# A nanobody against an SCP domain-containing protein

The target was an SCP domain-containing protein from Hyphomicrobiales.

Target sequence: MPRHARPRLLAVLLLSMGLTHCALDAGRRVPPEQITVSTADAAEAATLISRYRTTRGLNAVISDADLNRAAAEQVRAVAERGKLSHGDFSGRMAAYAIAGSAAENLSAGSDTVSGAVVRWQRSPRHNDNLLMKEARRVGLAKASTPGQGYGTYWALVLAQ

Starting nanobody, numbered sequentially along the chain: QVQLVESGGGSVQPGGSLRLSCVVSGYSVSSFDMGWFRQVPGKGLEWVSGIGRDGSDTYYADSVKGRFTISQDNAKNTVYLQMNSLKPEDTAMYYCAAPLFDDETGFLRTYWGKGTQVTVSS

Structure prediction before any mutation:
Amino acid sequence: MPRHARPRLLAVLLLSMGLTHCALDAGRRVPPEQITVSTADAAEAATLISRYRTTRGLNAVISDADLNRAAAEQVRAVAERGKLSHGDFSGRMAAYAIAGSAAENLSAGSDTVSGAVVRWQRSPRHNDNLLMKEARRVGLAKASTPGQGYGTYWALVLAQ
Amino acid sequence: QVQLVESGGGSVQPGGSLRLSCVVSGYSVSSFDMGWFRQVPGKGLEWVSGIGRDGSDTYYADSVKGRFTISQDNAKNTVYLQMNSLKPEDTAMYYCAAPLFDDETGFLRTYWGKGTQVTVSS
């Protein structure tokens, strides 16, 4: 198995991808001033995911400040578009590749982080991401758009 | 189940050439971006090259530009890395990787092959 990438390299690449995608779309978007982004749930997410992983024999994960920031940038872009898009993927292969094994789960509509995690657990592909063997760090963020779209969006990033 | 299998590694002298192959099963190479990575023992993982899902956009790390060429063959569901003018610094385990994602449901996961060894020495 490949050795994991250094955390600084992962965070820089994820931030670059998030900023690029946010700047370029036009059309029917939620105005930035109507989007509130928070990482306040990140520690709870790491606890919930660690408990889930350790009962299945996998390593716990820690909340990582750089991954929380990356999740915050991604979830803002998701909320602006109202779509669970991961963005321009051809330009982002380098970022995920340098990080080694990485995963991203997006969702919309859950009121709580625990609700978002349960929803991912019940979806086979999202659950596979929660149980990524190589994962050691996570980042989580929420975007709130009261009265627009699904109202709440979540982004989770898992990495080595 | 997505599976990536690399082959084509080996030993060559400096200035030599090798062609790596990554055979993909479970998904079409034309549906996702693909990339090559390498790792020297005791060092971190380094991105080498990437190719967009339609095969027209290619990307390279500065250290390999002009020497390596990434390509894909959709009929064989295979991605290649042609490595020319090899240097001792290119000695590493080479991996192919693919991001599997679905923008409707919002998951993305990188998948990796097991690697193929490239050794460049006199």

All structures and binding outcomes here were predicted by computation, and none was measured in an assay.

## 1. Leu108Gln

The binder's Leu108, in CDR3, lay against the target's His86 and Phe89, while its backbone hydrogen-bonded to target Glu104 and Asn129. Against the target, Leu108Gln made for a far worse predicted binder, so the starting design remained the incumbent. The variant had no reliable binding mode. A polar amide was probably a poor substitute for a hydrocarbon beside those rings.

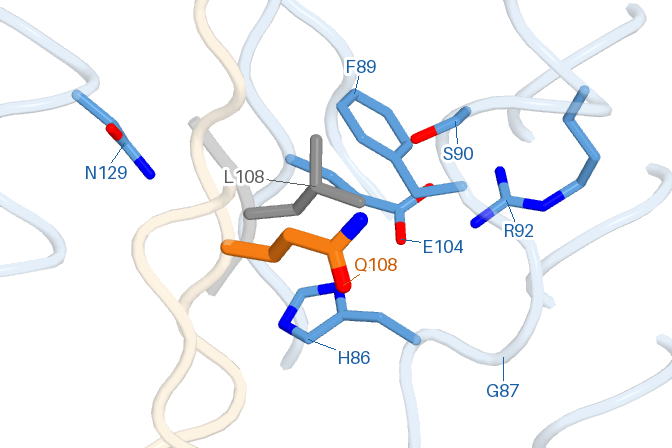
Leu108Gln near target His86, Phe89, Glu104 and Asn129, with the old side chain gray, the new one orange and target residues blue. Here and below, any dashes link polar atoms that lie close in one sampled model; the discussion ignores those that don't recur across predictions.

## 2. Leu100Arg and Thr110Phe

In CDR3, Leu100 grazed target Arg125, and Thr110 hydrogen-bonded to the backbone of target Ala102, a strand residue. Owing to Leu100Arg and Thr110Phe, the modelled complex weakened greatly, and the pair was dropped. No dependable placement emerged. A new positive charge near Arg125 may have been repelled, but the effects of the edits could not be separated.

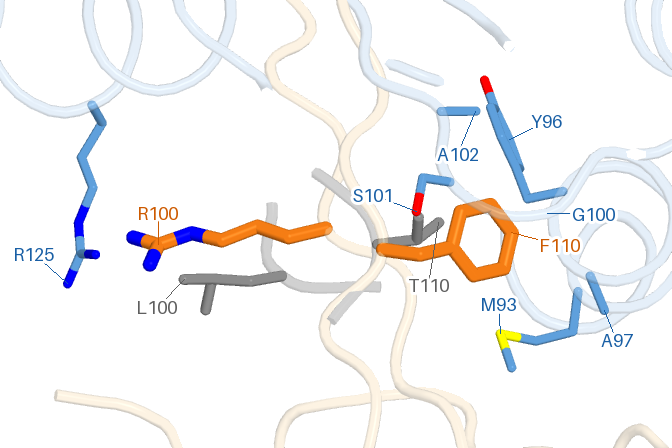
Leu100Arg and Thr110Phe laid onto the earlier design's pose, near target Met93, Ala102 and Arg125.

## 3. Tyr59Phe and Pro99Asn

Tyr59, in CDR2, had no lasting contact with the target, and Pro99, in CDR3, rested on target Phe89. Tyr59Phe with Pro99Asn was a predicted gain for binding, and this variant became the incumbent.

Phe59 brushed target Ser16, and Asn99 brushed target Ser90. The binder shifted, bringing its Tyr27 onto target Arg125 and loosening its Phe101 from target His86. Removing proline may have let the loop settle differently, though neither edit was isolated and such faint contacts explained little.

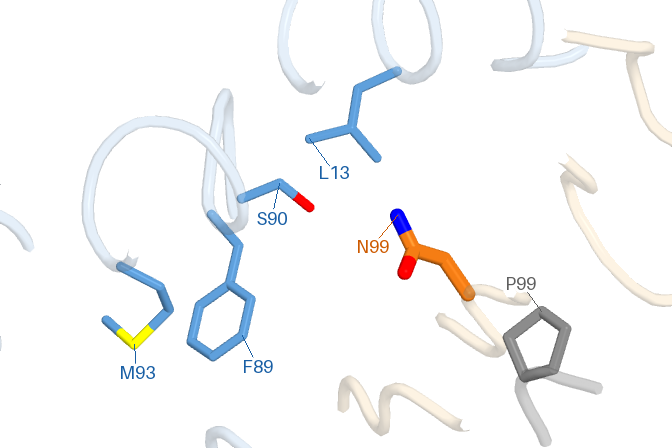
Pro99Asn near target Phe89, Ser90 and Met93.

## 4. Asp103Leu

Asp103, in CDR3, sat against target Ser85 and hydrogen-bonded to it and to the backbone of target His86. Set against the incumbent, the Asp103Leu variant was predicted to bind far more weakly and was discarded. It could not be placed on the target with confidence. Leucine resembles aspartate in shape but cannot accept side-chain hydrogen bonds, which probably left this polar loop of the target unsatisfied.

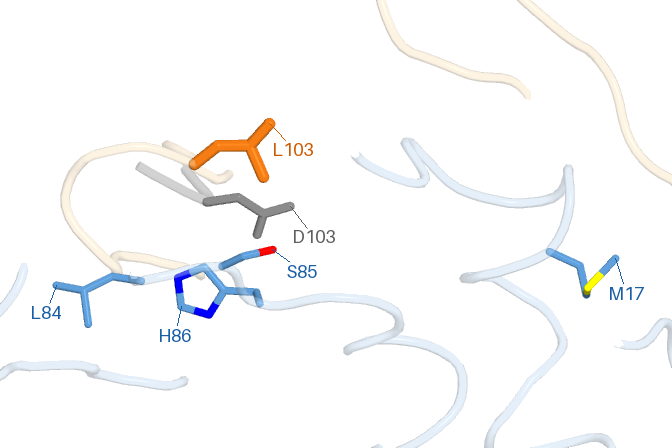
Asp103Leu near target Leu84, Ser85 and His86.

## 5. Leu108Trp and Thr110Tyr

In the incumbent, Leu108 and Thr110 both leaned on target Phe89 and paired with the target's strand, at Glu104 and Ala102 respectively. For this target, Leu108Trp with Thr110Tyr was computed to be strongly unfavorable, and neither was kept.

The backbone pairing survived a shift in pose, but both positions lost Phe89, and Tyr110 lacked threonine's side-chain bond to Ala102. New contacts from the binder's Phe107 and Arg109 to target Asn129 did not compensate. Together, the large rings probably crowded the site.

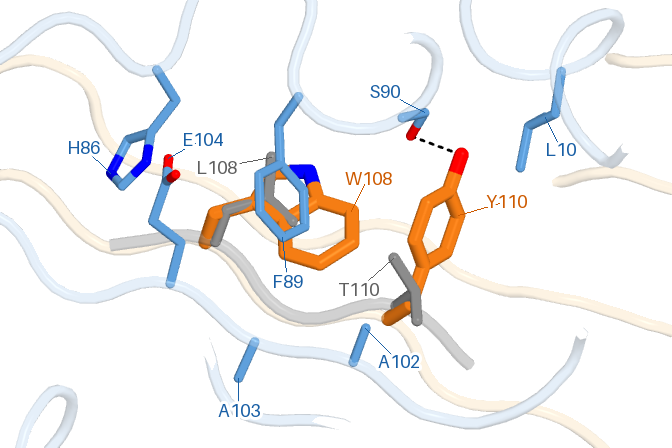
Leu108Trp and Thr110Tyr near target His86, Phe89, Ala102 and Glu104.

## 6. Gly106Lys

The backbone of Gly106, in CDR3, hydrogen-bonded to target Leu106 and His126. Benchmarked against the incumbent, the Gly106Lys variant ranked far lower for predicted binding and was rejected. No credible bound arrangement remained. Glycine allows close approach and unusual backbone angles, and a long charged side chain plausibly prevented either.

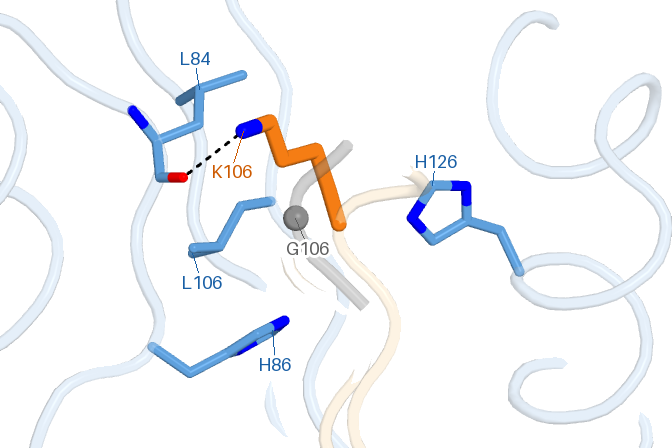
Gly106Lys near target Leu84, His86, Leu106 and His126.

## 7. Phe101Pro

Phe101, in CDR3, made only glancing contact with target His86. Phe101Pro made for a worse predicted binder, and phenylalanine stayed. Pro101 had no persistent contact. As the binder moved, its Asp102 formed a salt bridge with target Arg125, while its Tyr27 left that residue. Proline may have bent the loop unfavorably, at a cost the salt bridge did not repay.

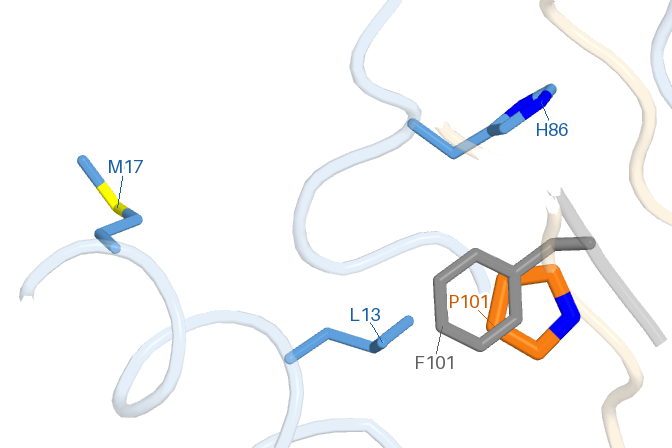
Phe101Pro near target Leu13, Met17 and His86.

## 8. Asp102Thr

Asp102, also in CDR3, just reached target His86. Owing to Asp102Thr, the modelled complex weakened, and the incumbent stood. Thr102 skimmed target Leu84 and His86. The binder's Phe101 regained its packing on His86, but its Asp103 lost the hydrogen bond to target Ser85. Asp102 may therefore have mattered by positioning its neighbors.

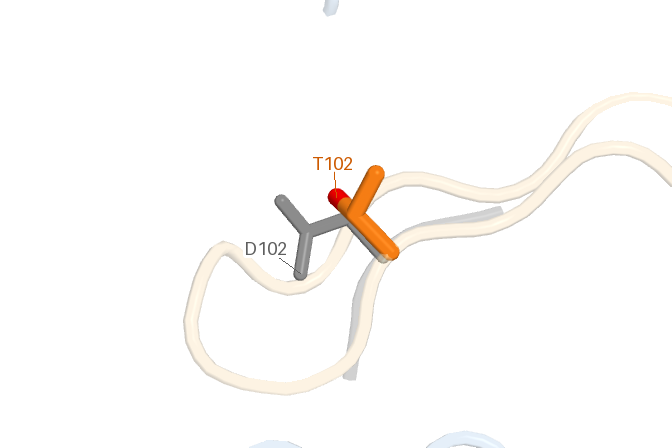
Asp102Thr, with no target residue close enough to be drawn.

## 9. Phe107Tyr and Leu108Ala

Phe107, in CDR3, lay against the target's helical Arg125 and His126, with a backbone bond to target His86. Leu108 covered His86 and Phe89. Phe107Tyr with Leu108Ala was a predicted loss for binding and was not adopted.

In the shifted pose, Tyr107 kept Arg125 but lost His126. Ala108 retained leucine's partners, although a methyl group buries much less surface. Poorer filling was a plausible cause, but neither edit was tested alone.

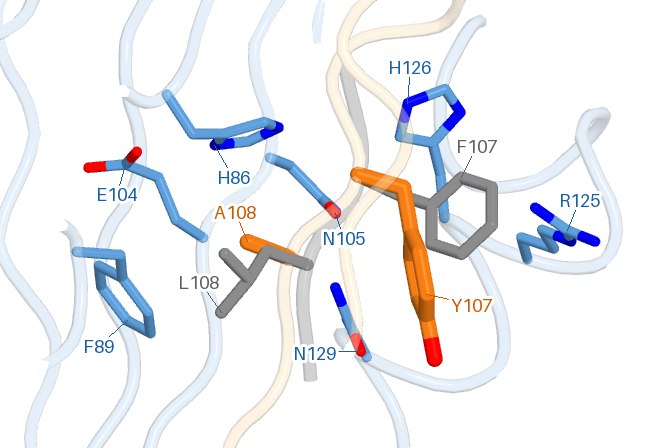
Phe107Tyr and Leu108Ala near target His86, Phe89, Arg125 and His126.

## 10. Leu108Gln

This edit was now made in the background carrying Phe59 and Asn99, where Leu108 still met target His86 and Phe89. The Leu108Gln variant was predicted to bind far more weakly than the incumbent and was set aside.

This time a pose was obtained, with Gln108 keeping leucine's contacts and adding a hydrogen bond to His86. However, the binder shifted, losing the Tyr27 contact with target Arg125 and the Asp103 bond to target Ser85. The new bond probably did not offset the cost of taking an amide out of water.

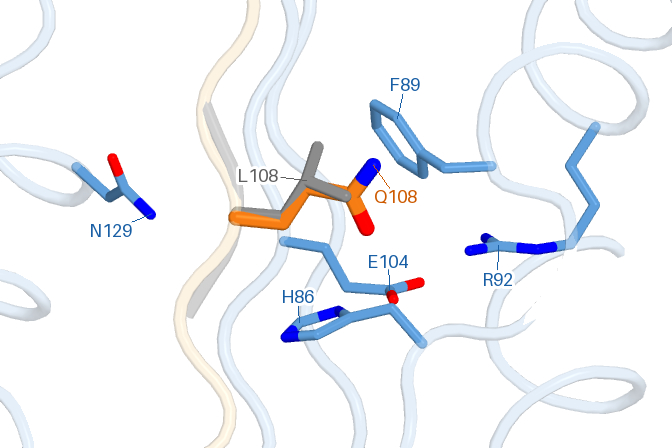
Leu108Gln near target His86, Phe89, Arg92 and Glu104.

## 11. Asp33Ser and Leu108Glu

Asp33, in CDR1, grazed target Met17, while Leu108 occupied its site on target His86 and Phe89. Asp33Ser with Leu108Glu was computed to be unfavorable, leaving the incumbent in place.

The pose changed, and target Arg3 formed salt bridges with the binder's Glu108 and Asp103 and a backbone hydrogen bond with its Ser33. Asp103 lost its bond to target Ser85. Even with a partner, a charge at position 108 seemed to suit the site less than leucine did.

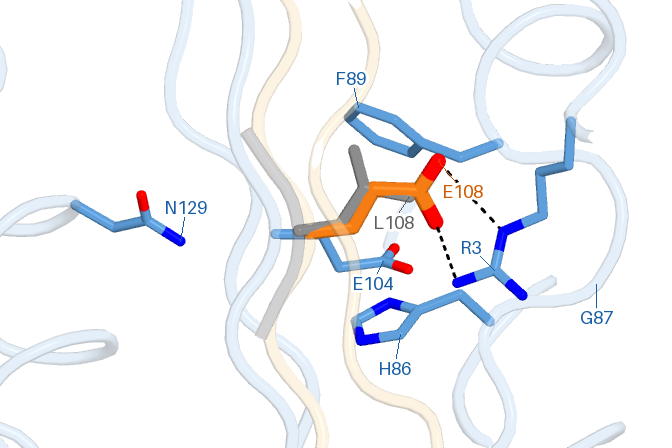
Leu108Glu near target Arg3, His86, Phe89 and Glu104.

## 12. Gly52Pro and Arg53Leu

In CDR2, Gly52 made no sustained contact and Arg53 only brushed target Met17. Benchmarked against the incumbent, the Gly52Pro and Arg53Leu variant ranked about equally for predicted binding and was not carried forward.

Neither new residue engaged the target. A shift removed the binder's Tyr27 contact with target Arg125 and its Asp103 bond to target Ser85, suggesting that neither interaction was indispensable.

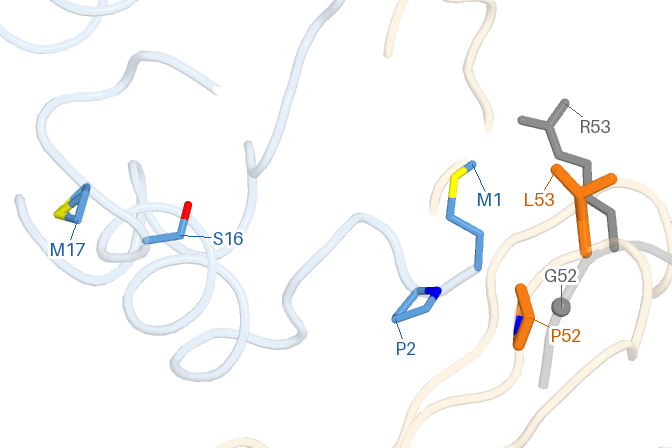
Gly52Pro and Arg53Leu near target Met1, Pro2, Ser16 and Met17.

## 13. Asp33Ser

Here the binder's Asp33, lightly touching target Met17, was changed alone. Asp33Ser made for an essentially unchanged predicted binder, and the incumbent was retained. Ser33 held no regular contact. This pointed to Leu108Glu as the likely source of the loss in variant 11.

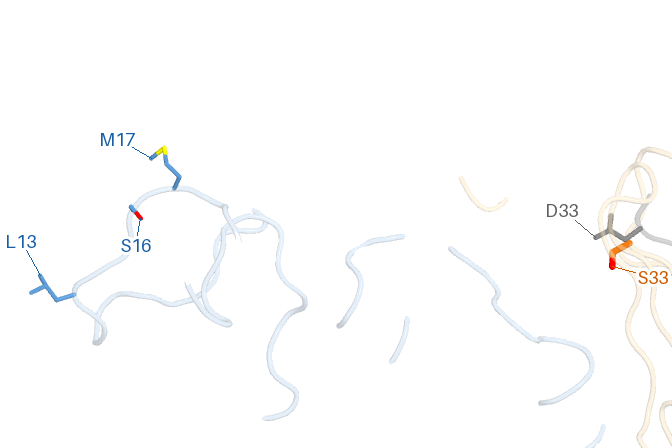
Asp33Ser near target Leu13, Ser16 and Met17.

## 14. Phe107Tyr and Thr110Phe

Phe107 rested on target Arg125 and His126, while Thr110 touched target Phe89 and bonded to target Ala102. Owing to Phe107Tyr and Thr110Phe, the modelled complex strengthened, and this variant became the incumbent.

Tyr107 packed against target Arg125 and Asn129, polar neighbors that may suit its hydroxyl. Phe110 kept the backbone pairing and spread over target Phe89, Met93 and Ala102. A shift brought the binder's framework Phe37 onto target Ser90 and its Leu108 onto target Glu104, while its Tyr27 left Arg125.

Credit could not be divided. Each edit had appeared in a losing pair, so those losses may have come from Leu100Arg and Leu108Ala or, for variant 2, from the earlier background.

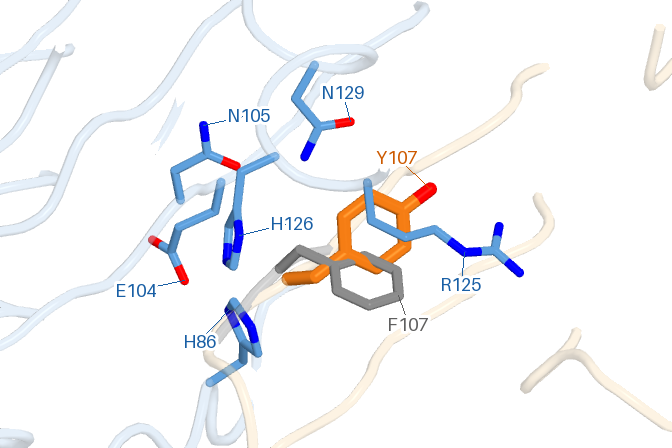
Phe107Tyr near target His86, Arg125, His126 and Asn129.

## 15. Phe110Ser

The binder's Phe110 lay across target Phe89, Met93 and Ala102. Phe110Ser was a predicted gain for binding, and the variant became the incumbent.

Ser110 gave up Phe89 and Met93 but kept its packing and backbone bond with Ala102. The binder's framework Trp112 gained a hydrogen bond to the backbone of target Gly100, while its Leu108 stopped packing on target Glu104. The ring was evidently dispensable, and a smaller residue may have let the chain lie closer to the target's strand.

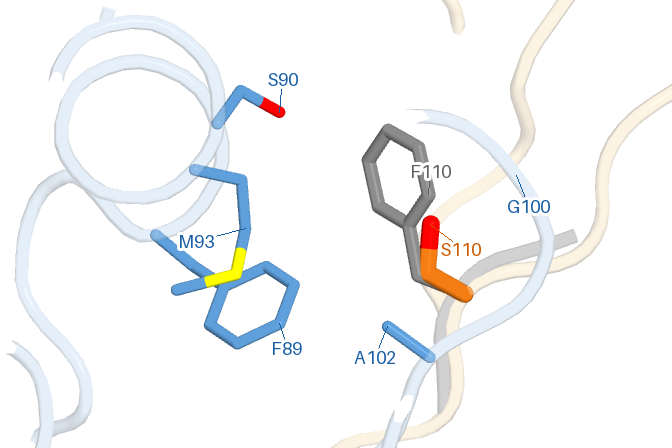
Phe110Ser near target Phe89, Met93, Gly100 and Ala102.

## The final design

The last incumbent was the best overall, with a confidently modelled interface and far better predicted binding than the starting design. It carried Tyr59Phe, Pro99Asn, Phe107Tyr and Thr110Ser.

Final sequence: QVQLVESGGGSVQPGGSLRLSCVVSGYSVSSFDMGWFRQVPGKGLEWVSGIGRDGSDTFYADSVKGRFTISQDNAKNTVYLQMNSLKPEDTAMYYCAANLFDDETGYLRSYWGKGTQVTVSS

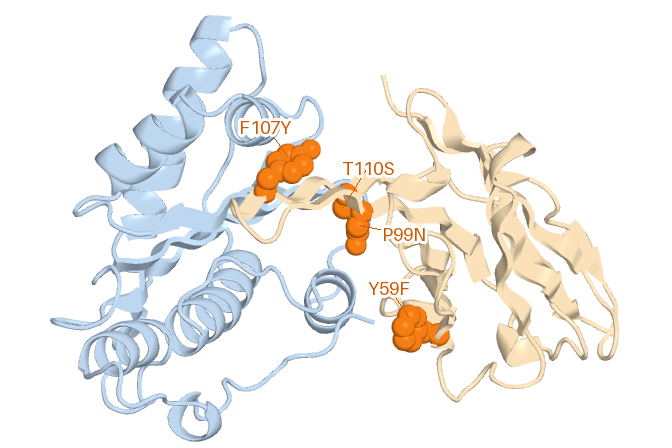
The whole final complex, with the target pale blue, the binder pale orange and side chains that differ from the start as orange spheres.

## What the target wanted

The predictions favored a CDR3 running alongside the target's strand, with binder residues 106, 108 and 110 pairing through their backbones with target Leu106, Glu104 and Ala102. They favored glycine at 106, hydrophobic leucine at 108 against target His86 and Phe89, and small serine over phenylalanine at 110.

The preferred design also had a hydrogen-bond acceptor, Asp103, at target Ser85 and His86, and an aromatic Tyr107 against target Arg125, His126 and Asn129. Its Asn99 bonded to target Ser90, and its Arg109 lay on target Met132. Framework Phe37, Leu45 and Trp112 extended the interface over target Ser90, Ala94, Ala99 and Gly100, whereas the edits at binder positions 33, 52 and 53 mattered little.

The predictions disfavored lysine at binder position 106, leucine at 103, proline at 101 and threonine at 102, and every variant that replaced Leu108 fared worse. Added hydrogen bonds or salt bridges did not improve predicted binding when they came at the expense of that leucine or of the loop's fit.